Scientist: The target is a bacterial macro domain-containing protein: MIKYVKGDILLDKAQLVAHGVAPNDHFNQGLALSLRENWPGMYKDFRHYCQTQHPAPGTLWVWVAADGTRFANLLTQEGVQEHGAKPGKASVSHVNHCLRELRKLVESEGVNTVALPRLATGVGGLDWQDVKPLIENHLGDLGATVHVYETYVPGQAA

The starting nanobody, numbered sequentially rather than by an antibody scheme: QVQLVESGGGLVQPGGSLRLSCAASGFTIDDKFMIWVRQAPGKGPEWIAYIYRNSIQFRDDSTKGRFTISRDNAKNTLYLQMTSLKPEDTALYYCARLPFKNNNFVYRGPGTQVTVSS

Co-folded model of the target and the binder:
């Protein structure tokens, strides 16, 4: 069941927290920067993963925090085309594939609670009106509680 | 019925190597979070590494450079390759399904003993 909420996704108590990234992302702005600041081990491990495995957009990579929270890093964006450049843009096709993989993870592991931001609408550049239906199509009929942070309120629990 | 059975432990000299195996039955490991955990005498359990499909994570750098986690989906078996073993690695090693936050239900095996001693 999807619940549209407001607040700070980083205060969510969900078992699984998802966010959008690019291959070789530097986590330099927005939610990604906050994630790098709070979980620098995830950033370090993601960089290593990309440098050794060269993952494609449309896939996911999961990292587990010390408290057991899982972070699903959804590769919604094209990777950096030139050394030192910003991440590329997201596409509806890549977001759709990432959400399909996220659904598989939720079902296979029996996840009860999930938190999502306005996926791929910041650096990724997609319109929320194009992304929201994708989230609903893939996650709307799950037994899990899915918090979608439609309104950001820093420091506030949803 | 779900079962995990570890093997490959034993007595080894410092600097040695061991390959631990964890055979799973009653479920497929391909799409599950699988972990290696160790417990030294008089200490609490310490997770070592997780694997989920292509996602691999080690708890710290001291094992990351010496240990490798892998799986063989055709054999439904999880592996921990250990090299450059130290006396501090002496522990009971077991595999498990990684519990989700606030979930105490864990399938684990009985473990295999690793002893690193001169």

Colleague: All structures and effects on binding here are computed estimates, untested by experiment.

Scientist: What happens in round one, with R53Y+Q57F?

Colleague: In the binder's CDR2, R53 forms a salt bridge with target E101, while Q57 rests against target W63 and hydrogen-bonds to V64's backbone. The pair is predicted to impair binding severely. No reliable pose emerges, plausibly because neither aromatic ring can reproduce those polar interactions.

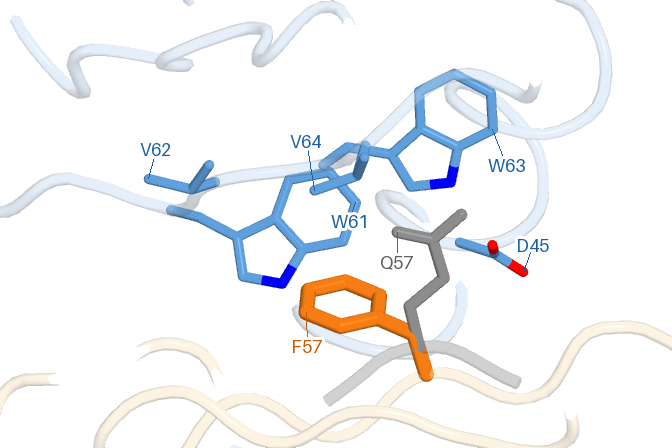
Q57F near target W63 and V64, with the old side chain gray, the new one orange and target residues blue. In every panel, a dashed line is a polar contact in that particular model; the discussion ignores those that don't recur across predictions.

Scientist: And L98M+F100Y, in CDR3?

Colleague: L98 touches target V64 and R70; F100 lies against target Q15, R70, E109 and V111. Predicted affinity falls. M98 keeps a backbone bond to R70 but stops packing against it, and Y100 adds a hydrogen bond to E109. That addition may not repay the lost packing or the cost of burying a hydroxyl.

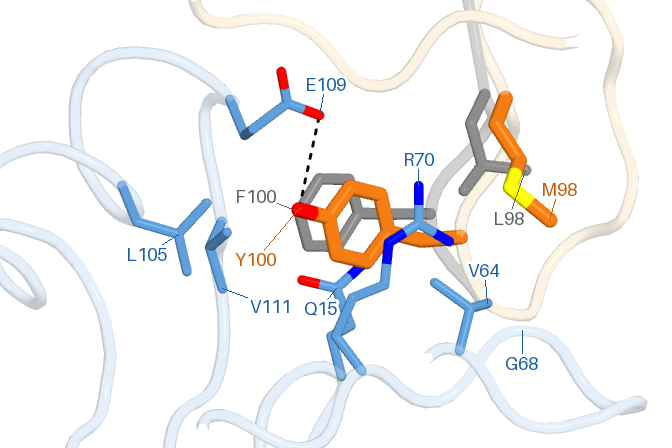
L98M+F100Y with target Q15, V64, R70, E109 and V111.

Scientist: What about L98D+K101Y?

Colleague: L98 sits against target V64 and R70, while K101 hydrogen-bonds to target Q15 and T69 and touches G68. The predicted effect is strongly negative, with no dependable placement of the binder. A charge beside valine could be costly, as could losing lysine's flexible reach.

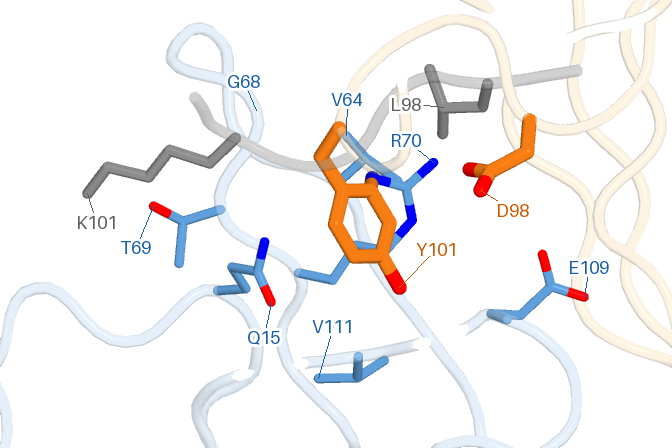
L98D+K101Y with target Q15, V64, G68, T69 and R70.

Scientist: How does F33I+P99Y fare?

Colleague: F33, in CDR1, spans target V62, V64, R70, L105 and E109; P99's backbone bonds to R70. These replacements are predicted to destabilize the complex. I33 reaches only R70 and E109, and Y99 meets target E109 and G110. Binder R97 loses its E109 salt bridge and L98 its R70 bond, suggesting that CDR3 shifts.

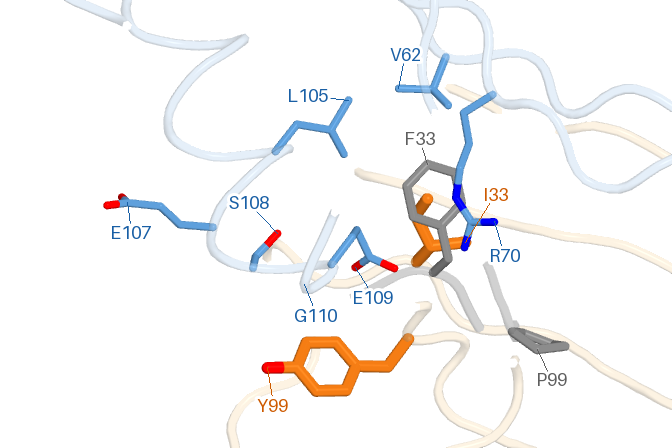
F33I+P99Y with target V62, R70, L105, E109 and G110.

Scientist: Round five is L98P+N102D.

Colleague: L98 has its packing against target V64 and R70 and its backbone bond to R70; N102 has no consistent partner. Predicted affinity rises, and this becomes the baseline. P98 only grazes R70, D102 stays unengaged, and binder R53 approaches the similarly charged target K104. These contacts don't explain the gain, though proline might usefully stiffen CDR3.

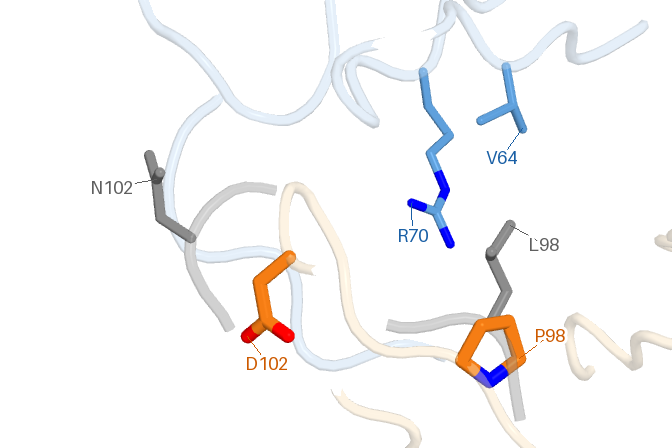
L98P+N102D with target V64 and R70.

Scientist: What does R53L do on that baseline?

Colleague: R53 lies near target K104, positive beside positive. The predicted effect is negative. Leucine finds no lasting contact. Arginine may offer an attraction to target E101, its partner in the starting design, that outweighs the repulsion.

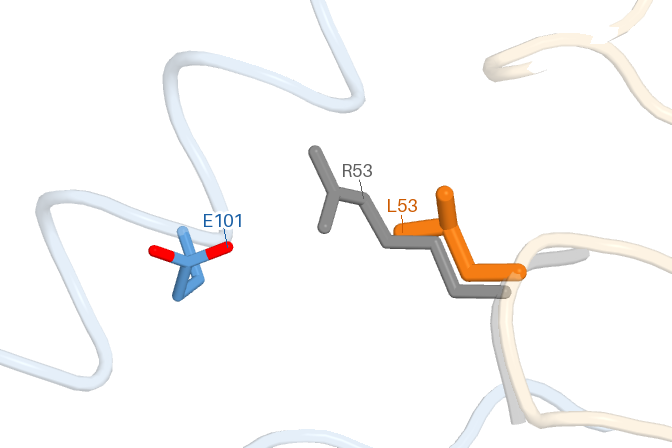
R53L with target E101.

Scientist: And N54S+F100L?

Colleague: N54 in CDR2 brushes target Y49 and W61; F100 contacts target Q15, R70, E109 and V111. Predicted affinity is essentially unchanged, so the baseline stays. S54 hydrogen-bonds to Y49, and L100 keeps all those neighbors except E109. Binder K101 trades bonds to the target's K13 and A14 backbone for a D67 salt bridge, while binder D61 loses its bridge to target K44. Gains and losses may cancel.

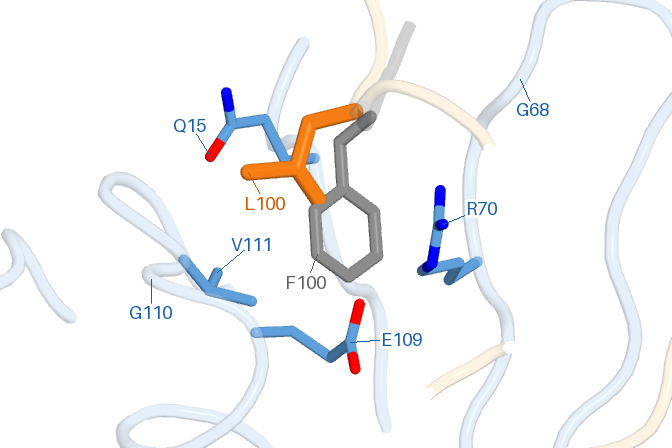
F100L with target Q15, R70, E109 and V111.

Scientist: What comes of F33L+P98N?

Colleague: F33 covers target V62, V64, R70, L105 and E109, whereas P98 skims R70. The combination is predicted to impair binding. L33 retains only E109, which N98 scarcely reaches. Leucine may surrender packing without offering polar bonds in return, and removing proline may loosen the loop.

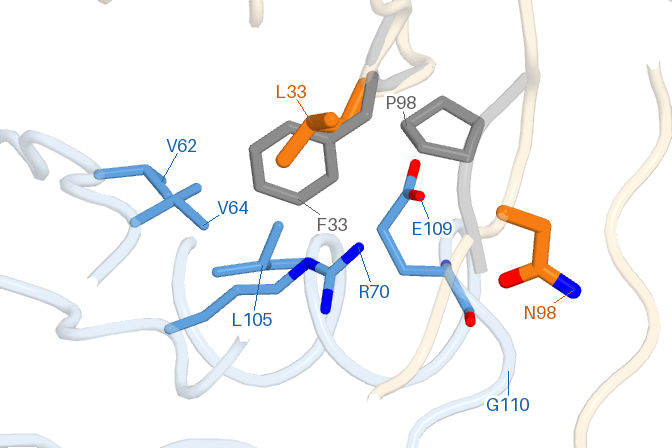
F33L+P98N with target V62, V64, R70, L105 and E109.

Scientist: Round nine is D31Y+S55Y.

Colleague: D31 in CDR1 touches target S108 and bonds to it through its own backbone. S55 in CDR2 nestles against target W61 and V62, bonding to V62's backbone. Predicted affinity falls sharply. Both bonds disappear: Y31 hardly reaches the target, and Y55 leans on target Y49 and W61. Tyrosine is probably too bulky for serine's close approach.

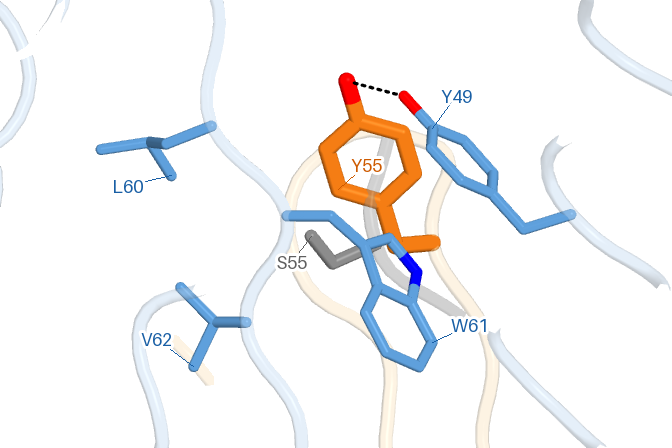
S55Y with target Y49, L60, W61 and V62.

Scientist: How about Q57N+N103D?

Colleague: Q57 lies along target W63 and V64, bonding to the latter's backbone; N103 in CDR3 has no regular partner. The pair is predicted to destabilize the complex. N57 touches target D45 instead, and D103 remains free. Asparagine keeps the amide but seems too short to reach the strand.

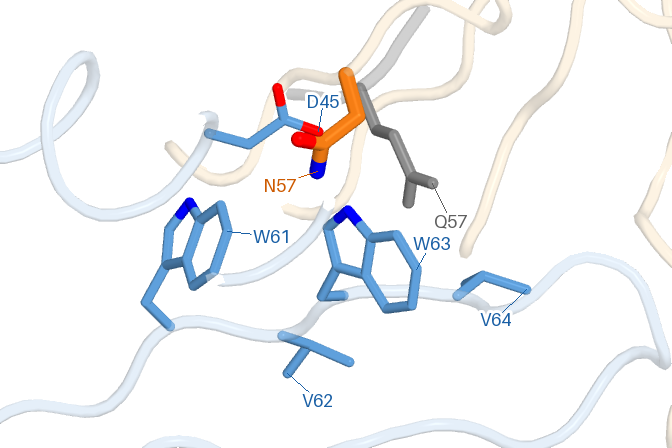
Q57N with target D45, W63 and V64.

Scientist: And S55A+I56T?

Colleague: S55 bonds to the backbone of target V62, and neighboring I56 just brushes target W61. The effect is predicted to be strongly negative. A55 touches only W61, and T56 makes no sustained contact. Small size alone seems insufficient at 55 without the hydroxyl, though I56T may also disturb the loop.

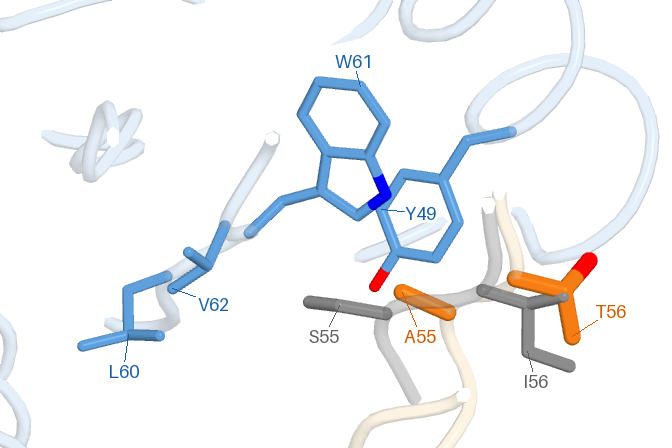
S55A+I56T with target Y49, L60, W61 and V62.

Scientist: What does N54P do alone?

Colleague: N54 has only glancing contact with target Y49 and W61. With proline, predicted affinity falls. P54 is similarly peripheral, near target Y49 and L60, so contacts explain little. Its restricted backbone may not suit this part of CDR2.

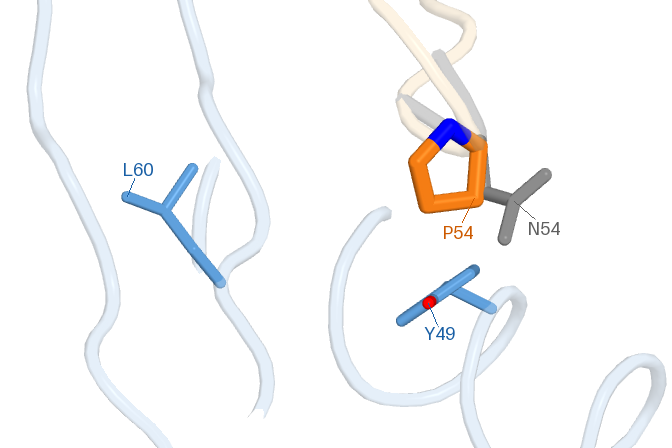
N54P with target Y49 and L60.

Scientist: Round thirteen is Y50V+K101L.

Colleague: Y50 in CDR2 bonds to the target backbone at V62 and V64 and rests on W63. K101 bonds to the target backbone at K13 and A14, and to T69. This is predicted to destabilize the complex greatly. V50 merely grazes V64, L101 hardly meets target Q15, and binder D31 and S55 lose their original hydrogen bonds. Aliphatic side chains cannot hydrogen-bond, so two anchors probably weaken together.

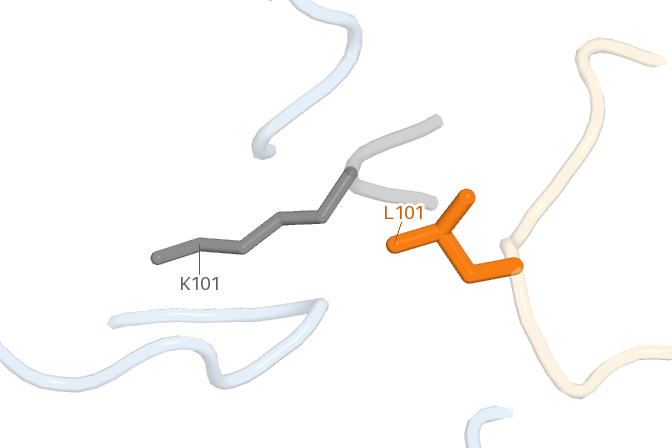
K101L, with the old binder superimposed on the new pose.

Scientist: What about F100L+N103Q?

Colleague: F100 still adjoins target Q15, R70, E109 and V111, and N103 has no stable contact. The predicted effect is positive, and both replacements enter the baseline. L100 retains Q15, R70 and V111, Q103 stays unengaged, and binder R53 no longer crowds target K104. Leucine apparently fills this site adequately, but F100L left the prediction level when paired with N54S, so neither replacement earns sole credit.

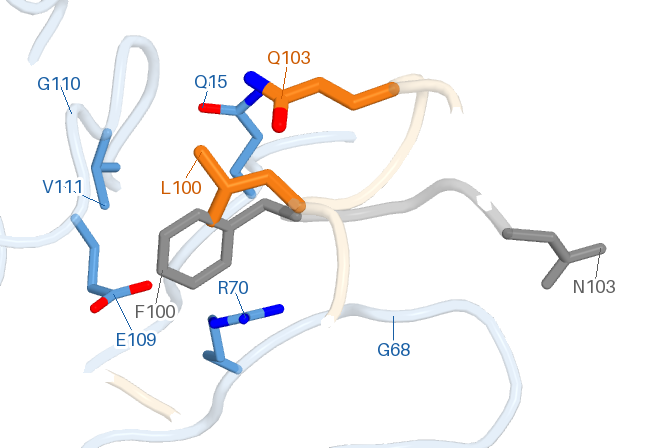
F100L+N103Q with target Q15, R70, E109 and V111.

Scientist: And Q57S+R97K?

Colleague: Q57 contacts target W63 and bonds to V64's backbone; R97 in CDR3 pairs with target E109. Together they are predicted to impair binding markedly. K97 preserves the salt bridge, but S57 loses the backbone bond, and binder K101 loses its bond to target T69. Insufficient reach at 57 is again a likely cause, although R97K may contribute.

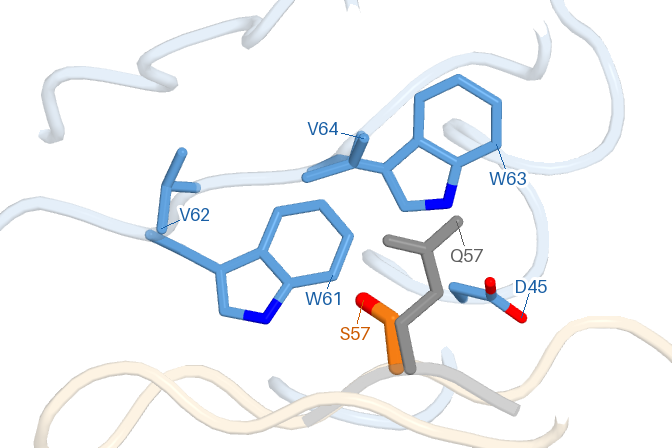
Q57S with target D45, W61, W63 and V64.

Scientist: What happens with F33Q?

Colleague: F33 lies across target V62, V64, R70, L105 and E109, with its backbone bonded to E109. Glutamine is predicted to improve binding and joins the baseline. Q33 keeps that bond and adds hydrogen bonds to R70 and E109, while binder Y50 gains packing against V62. An amide can engage both charged residues, which probably repays the lost ring in a way isoleucine and leucine cannot.

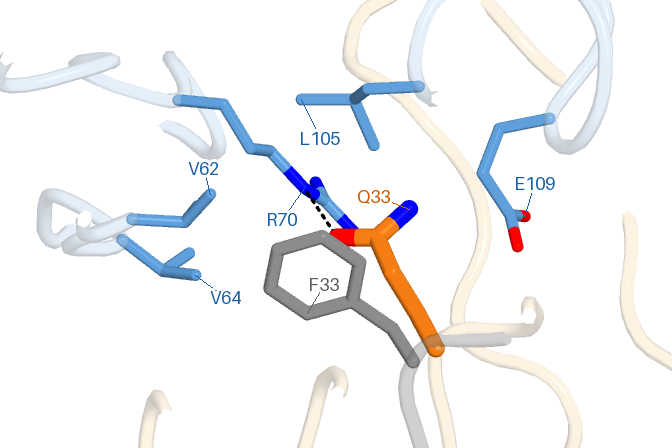
F33Q with target V62, V64, R70, L105 and E109.

Scientist: How does S55V+K101D fare?

Colleague: S55 bonds to target V62's backbone. K101 bonds to target K13, A14, Q15 and T69 and lies against D67 and G68. Predicted affinity falls steeply, and no trustworthy pose remains. Valine lacks the hydroxyl, while aspartate would plausibly be repelled by D67 and the backbone carbonyls that suit lysine.

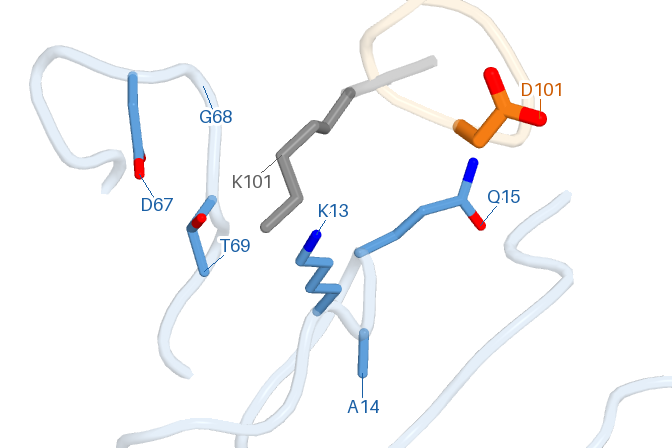
K101D with target K13, A14, Q15, D67, G68 and T69.

Scientist: And Q57I+L100Q?

Colleague: Q57 touches target W63 and bonds to V64's backbone; L100 sits against target Q15, R70 and V111. The predicted effect is heavily negative. The binder's position is too uncertain to assign contacts, but isoleucine cannot supply the amide's bond, and glutamine may suit V111 poorly.

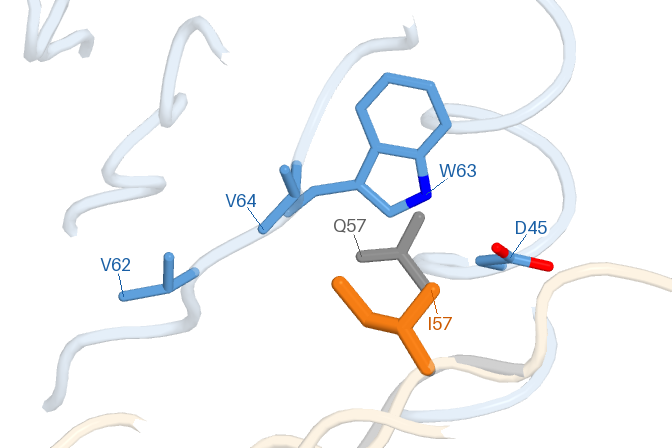
Q57I, superimposed on the earlier design's pose, with target D45, V62, W63 and V64.

Scientist: Which design is best overall?

Colleague: The one carrying F33Q+L98P+F100L+N102D+N103Q, with a confidently modeled interface and predicted affinity far above the start: QVQLVESGGGLVQPGGSLRLSCAASGFTIDDKQMIWVRQAPGKGPEWIAYIYRNSIQFRDDSTKGRFTISRDNAKNTLYLQMTSLKPEDTALYYCARPPLKDQNFVYRGPGTQVTVSS

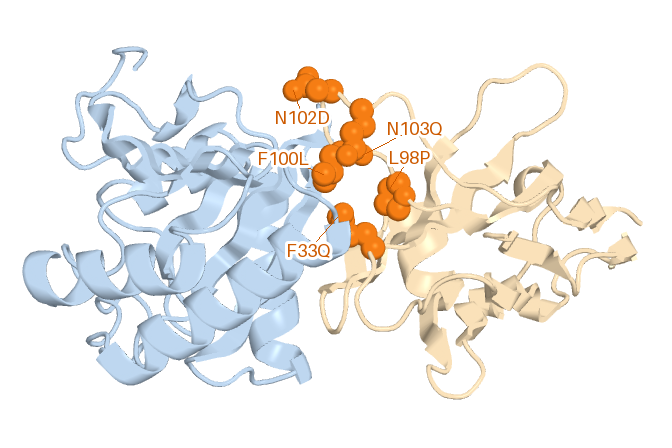
The final complex, with the target pale blue, the binder pale orange and side chains that differ from the start as orange spheres.

Scientist: So what does this target want from a binder?

Colleague: The predictions favor a CDR2 fitted to the target strand from V62 to V64: a small hydroxyl at 55 and a long amide at 57 bond to its backbone, while binder Y50 and Y52 supply aromatic packing. At 33 they favor glutamine, engaging target R70 and E109, the only gain traced to a single replacement.

In CDR3 they favor proline at 98, a hydrophobic residue such as leucine at 100, and lysine at 101 reaching the target backbone at K13 and A14. Binder D61, K64 and R97 keep salt bridges to target K44, D45 and E109, respectively.

They argue against leucine at 53 and proline at 54. Less certainly, because the evidence comes from paired replacements, they also disfavor aliphatic residues at 33 or 50, enlarging 55 or removing its hydroxyl, making 57 shorter or nonpolar, and giving up the positive charge at 101.